The target was ribosomal silencing factor RsfS: MQGQALQDFVIDKVDDLKAQDIVALNVQGKSSITDYMVICTGTSTRHVASIADHVVQSSRAAGLIPLGVEGESAADWVVVDLGDVMVHVMQEESRQLYELEKLWG

The starting binder was a nanobody (VHH): QVQLVESGGALVQPGGSLRLSCAASGFSVRYSPVRWYRQAPGKEREWVAYIFGSGGRTSYEDSVKGRFTISRDDARNTVYLQMNSLKPEDTAVYYCAKVDLVYDETIVDSWGQGTQVTVSS

The site centred on a strand of RsfS, Val23 to Asn26, with its flanking loops and nearby helices. It offered exposed backbone for hydrogen bonding, hydrophobic side chains at Val23 and Leu25, and charges at Asp21 and Lys30. All three CDR loops of the nanobody made contact. Residues are numbered sequentially along each chain, without an antibody scheme.

All structures and outcomes here were computed, and none was confirmed by experiment. Each mutant was compared with the template, meaning the best design up to that point.

## D100T

Binder Asp100, in CDR3, rested against target Asn26 and hydrogen-bonded to its backbone. With threonine in its place, predicted affinity decreased sharply. No reliable bound arrangement emerged, so the reason is uncertain, but a branched, neutral side chain may not reproduce the carboxylate's bond.

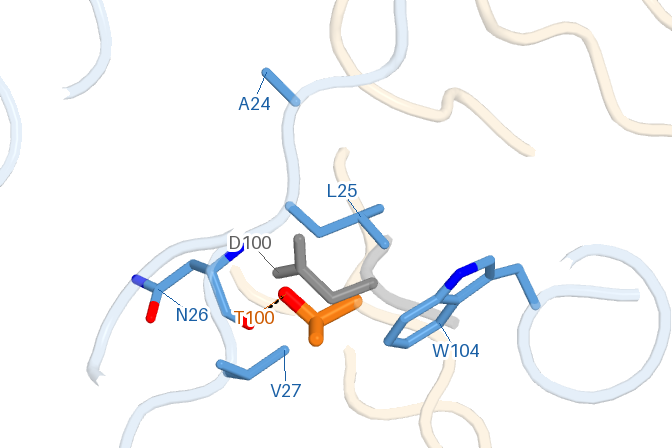
D100T near target Leu25 and Asn26, with the old side chain gray, the new one orange and target residues blue. Only one of the repeated predictions is pictured each time, with dashes for its possible hydrogen bonds; the text follows the consensus of the predictions, so the two can differ.

## S54H

Histidine replaced Ser54 of CDR2, which nestled against target Ile22 and hydrogen-bonded to the backbone there and at Asp21. The mutant came out far behind in the prediction and could not be placed with confidence. The ring was probably too bulky for so close an approach.

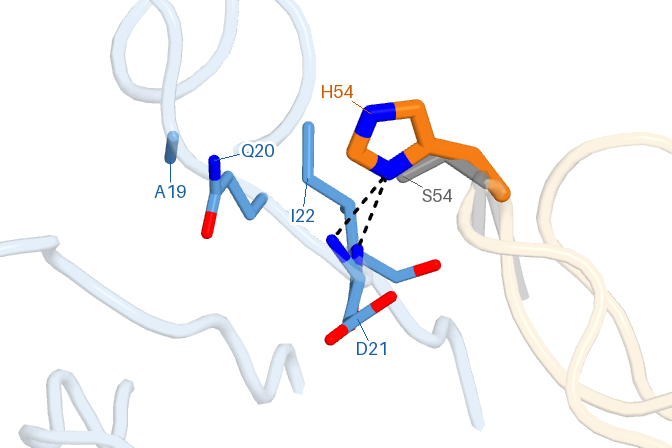
S54H beside target Asp21 and Ile22.

## D100Q

Binder Asp100, the partner of the target's Asn26 backbone, became glutamine. Predicted affinity was lower, and the binding geometry was left uncertain. Glutamine can form hydrogen bonds, but its extra length and missing charge may have suited this spot poorly.

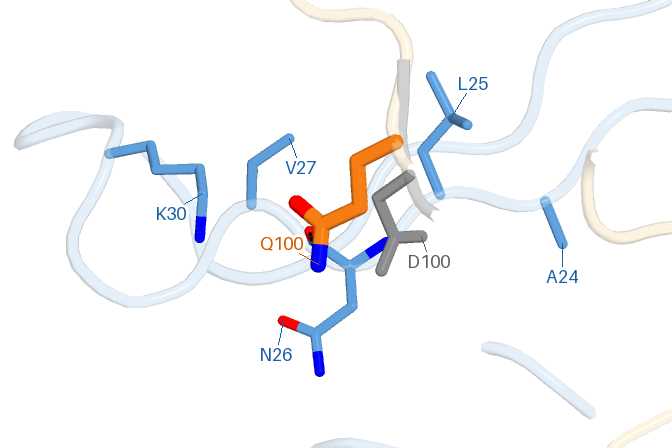
D100Q near target Leu25, Asn26 and Val27.

## V102T

Val102 in CDR3 leaned on target Val27 and Lys30. Substituting the similarly shaped threonine left predicted affinity about the same. The new residue traded those contacts for a hydrogen bond from its backbone to target Lys102, while binder Phe52 shifted from target Trp104 to Glu99. Gains and losses may have cancelled, and valine stayed.

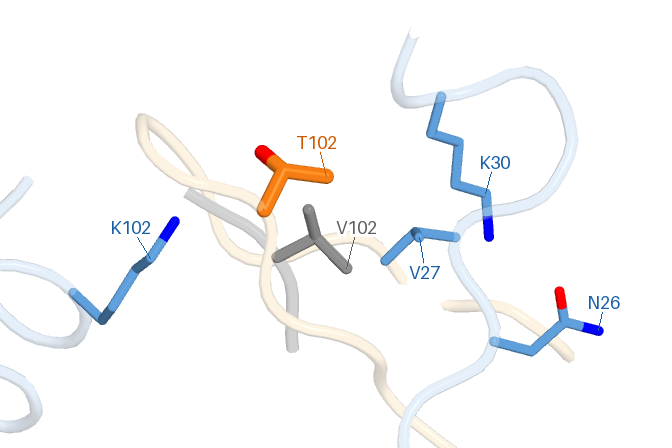
V102T with target Val27, Lys30 and Lys102.

## I107F

Phenylalanine replaced Ile107, a CDR3 residue lying against target Lys30. This mutant outperformed the start in silico and became the template. The lysine contact persisted, although binder Phe52 lost touch with target Trp104. A flat ring plausibly covered the hydrocarbon stem of the lysine better.

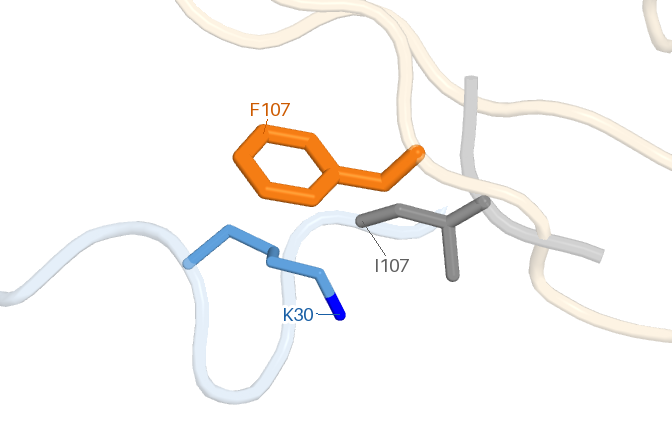
I107F beside target Lys30.

## P33I

In the template, Pro33 of CDR1 touched target Val23 and Leu25. An isoleucine there finished level in the prediction and was not kept. It met the same residues, and binder Leu101 also reached target Leu25, without evident benefit.

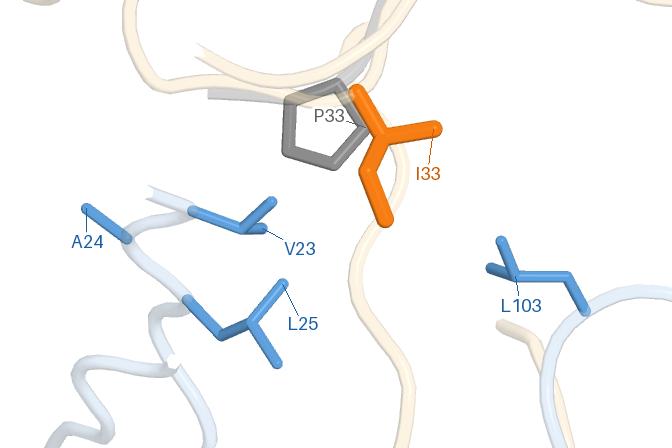
P33I near target Val23 and Leu25.

## D109E

Asp109 in CDR3, which only grazed target Asn26, was lengthened to glutamate. Predicted affinity increased, and the substitution was carried forward. Glu109 lay against the asparagine and hydrogen-bonded to it. Since the charge was unchanged, the added reach was the likely cause.

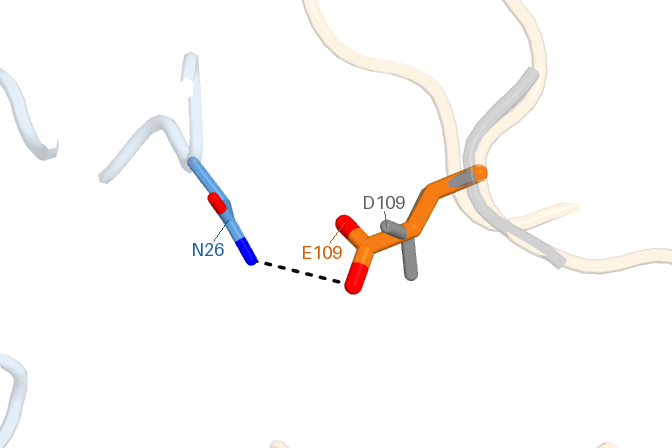
D109E beside target Asn26.

## Y103G

Glycine replaced Tyr103 of CDR3, which had merely brushed target Lys102 and Leu103. The mutant came out ahead in the prediction and became the template. Gly103 had no lasting target contact. Elsewhere, binder Phe52 met target Leu100, and binder Arg57 lost its salt bridge to target Glu99. These contacts do not clearly explain the gain, though glycine may have let the loop settle more comfortably.

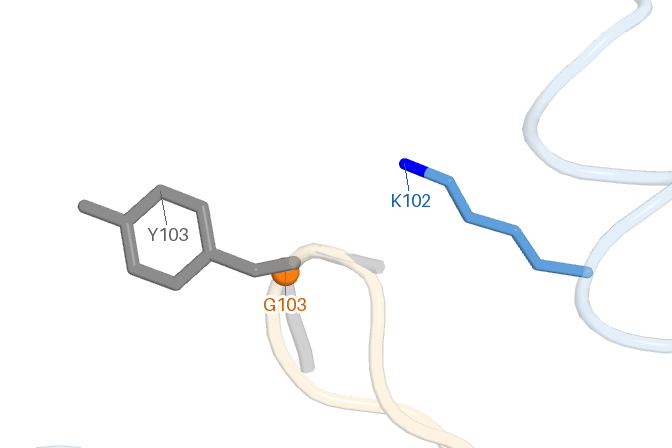
Y103G near target Lys102.

## E109H

Binder Glu109, hydrogen-bonded to target Asn26, was changed to histidine. Predicted affinity decreased. Histidine still touched the asparagine but no longer bonded to it, and binder Phe52 left target Leu100. A new hydrogen bond from binder Tyr50 to the backbone of target Leu103 apparently did not compensate.

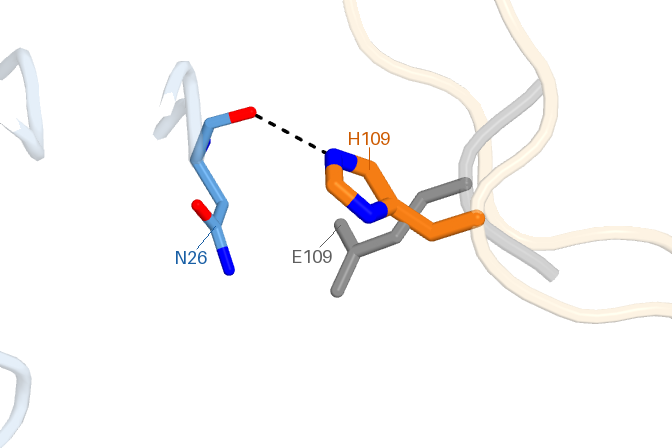
E109H beside target Asn26.

## T106V

Thr106 of CDR3 had only a glancing contact with target Leu103. Exchanging it for valine made no real difference in silico, so threonine remained. Valine just skimmed target Lys102 and Leu103, while binder Arg57 gained contact with target Trp104. The hydroxyl at this peripheral position seemed to matter little.

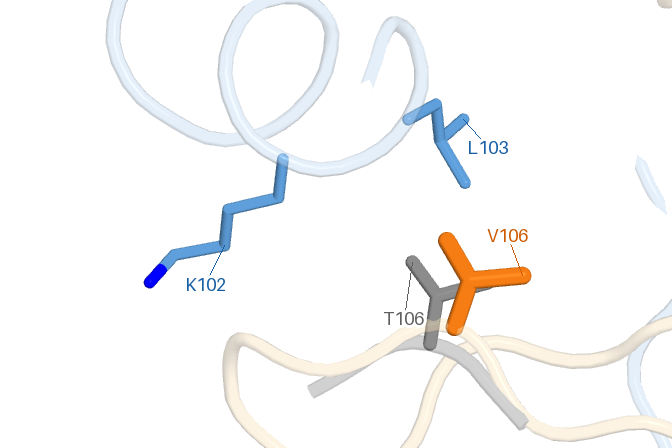
T106V near target Lys102 and Leu103.

## S32Y

Tyrosine replaced Ser32 in CDR1, which scarcely reached target Ala24. The mutant underperformed in silico, even though Tyr32 hydrogen-bonded to target Gln7 and covered target Ala24 and Leu25. Binder Phe52 lost target Leu100, so accommodating the ring may have disturbed the fit elsewhere.

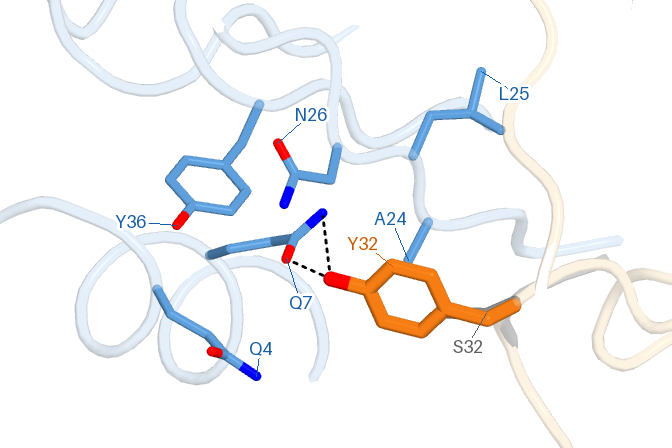
S32Y with target Gln7, Ala24 and Leu25.

## F107I

Binder Phe107, resting on target Lys30, was returned to isoleucine. Predicted affinity was lower. The lysine contact survived and binder Arg57 regained its salt bridge to target Glu99, but binder Tyr50 and Phe52 parted from target Trp104 and Leu100, respectively. The ring's advantage thus appeared to hold in this template too.

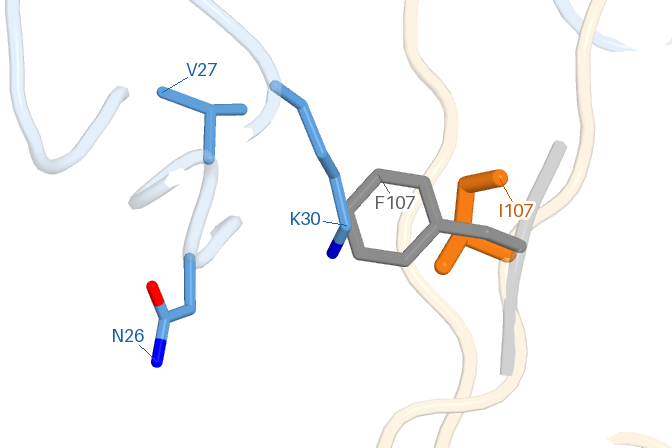
F107I near target Val27 and Lys30.

## F107E

Glutamate took the place of the binder's Phe107 ring against target Lys30. Predicted affinity decreased greatly. Yet Glu107 kept the contact and formed a salt bridge with the lysine, and binder Arg57 gained contacts with target Asp21 and Glu99, while binder Phe52 lost target Leu100. An exposed ion pair competes with water and probably could not replace the ring's nonpolar surface.

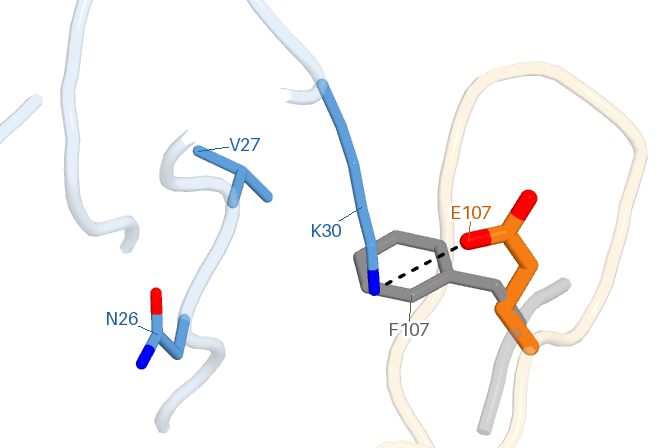
F107E near target Val27 and Lys30.

## P33I revisited

Binder Pro33, still touching target Val23 and Leu25, again became isoleucine, now in a template carrying Y103G/I107F/D109E. Predicted affinity was higher, and the substitution was kept. As before, Ile33 held both contacts and binder Leu101 reached target Leu25, so the contacts do not explain the different outcome. The intervening CDR3 changes may have made this hydrophobic fit more productive.

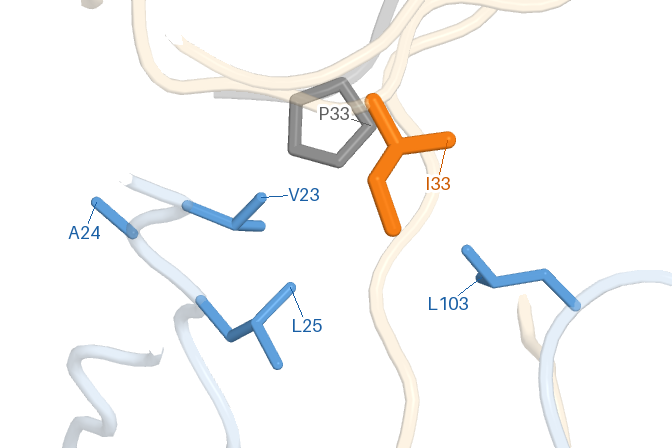
P33I with target Val23, Leu25 and Leu103.

## D100G

Binder Asp100 now touched target Leu25 as well as Asn26, with its bond to the backbone intact. Reducing it to glycine put the mutant far behind in the prediction. Gly100 hardly reached the leucine, and binder Glu109 lost its hold on target Asn26. The aspartate may therefore also have positioned other parts of CDR3.

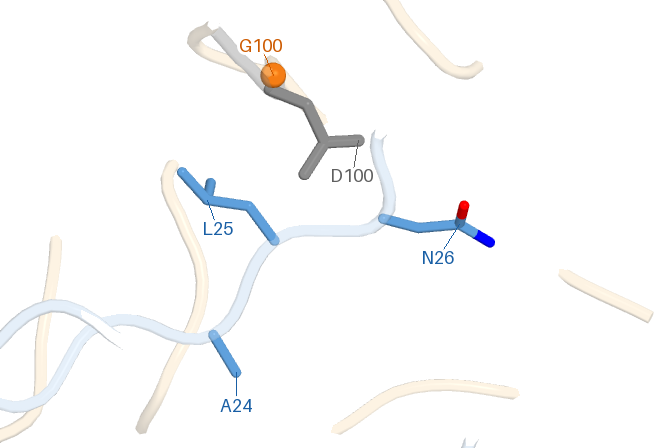
D100G beside target Leu25 and Asn26.

## D100Y

Tyrosine was substituted for the same binder aspartate, next to target Leu25 and Asn26. Predicted affinity was much lower, and no dependable complex was obtained. With smaller and larger replacements all trailing, the position seemed to need aspartate's particular length and charge.

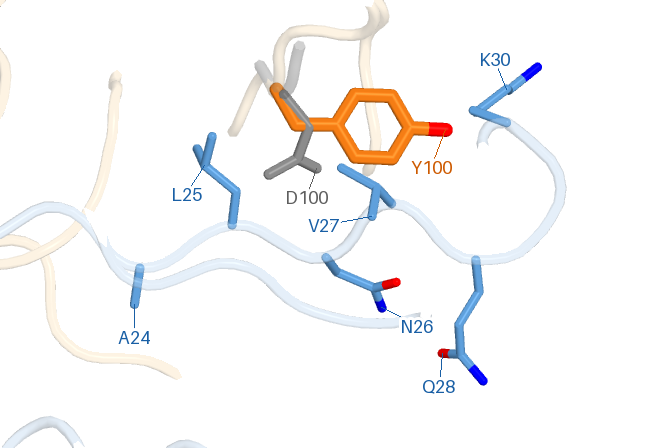
D100Y near target Leu25, Asn26 and Val27.

## S54V

Binder Ser54, whose hydroxyl bonded to the target backbone at Asp21 and Ile22, became valine. The mutant underperformed by a wide margin in silico. Valine retained the contact and the backbone-to-backbone bond with target Ile22, but its side chain could form no hydrogen bonds. This pointed to the hydroxyl as the important feature.

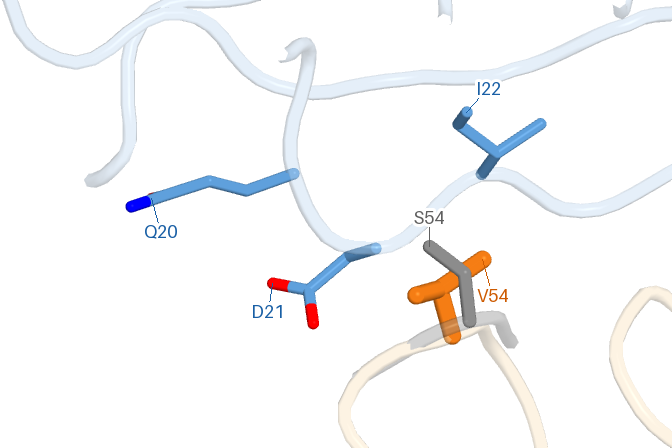
S54V beside target Asp21 and Ile22.

## F107T

Threonine replaced binder Phe107 alongside target Lys30. A large decrease in predicted affinity followed. Thr107 touched the lysine and hydrogen-bonded to it, and binder Asp104 formed a salt bridge with target Lys102, but binder Leu101 lost target Leu25. Polar contacts again seemed a poor exchange for a broad hydrophobic face.

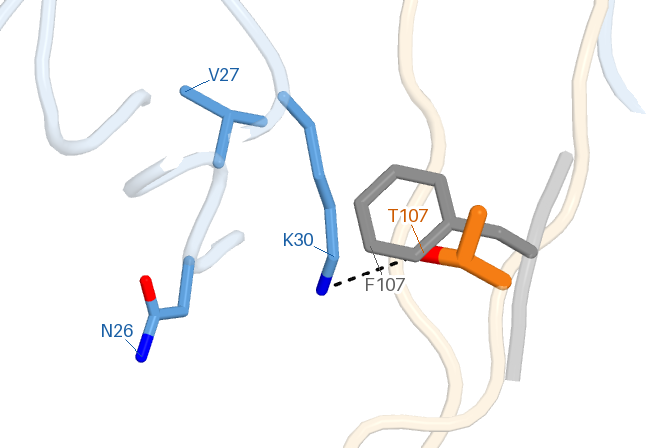
F107T near target Val27 and Lys30.

## The resulting design

The best design carried P33I/Y103G/I107F/D109E and had far higher predicted affinity than the start: QVQLVESGGALVQPGGSLRLSCAASGFSVRYSIVRWYRQAPGKEREWVAYIFGSGGRTSYEDSVKGRFTISRDDARNTVYLQMNSLKPEDTAVYYCAKVDLVGDETFVESWGQGTQVTVSS

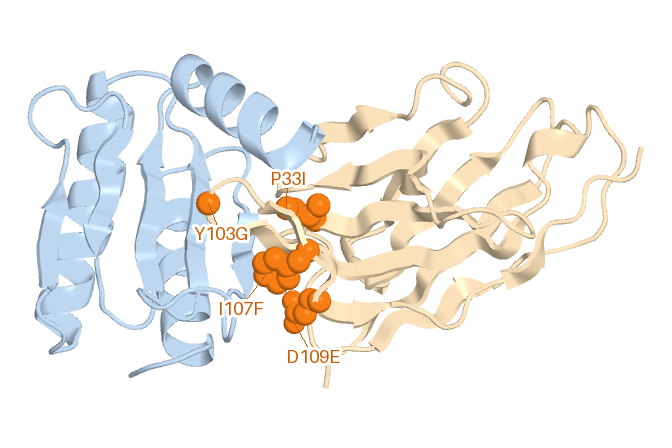
The final complex, with RsfS pale blue, the nanobody pale orange and side chains that differ from the start as orange spheres.

The predictions favored a binder that hydrogen-bonded to the RsfS backbone through short polar side chains: serine at binder position 54 for target Asp21 and Ile22, and aspartate at 100 for target Asn26. Glutamate at binder position 109 had the reach to bond with that asparagine too. They also favored an aromatic ring at binder position 107 against target Lys30, glycine over tyrosine at 103 and, once CDR3 had changed, isoleucine at 33 over target Val23 and Leu25.

The confidently modelled final interface also included binder residues that were never varied. Tyr31 lay against target Ile11 and Ile22, Tyr50 against target Trp104, Phe52 against target Val23, and Leu101 against target Leu25 and Leu103, while Arg57 formed salt bridges with target Asp21 and Glu92.

On the binder, the predictions argued against replacing Ser54 or Asp100, placing histidine at 109 or a bulky tyrosine at 32, and trading the ring at 107 for a polar side chain, even one that added a hydrogen bond or salt bridge.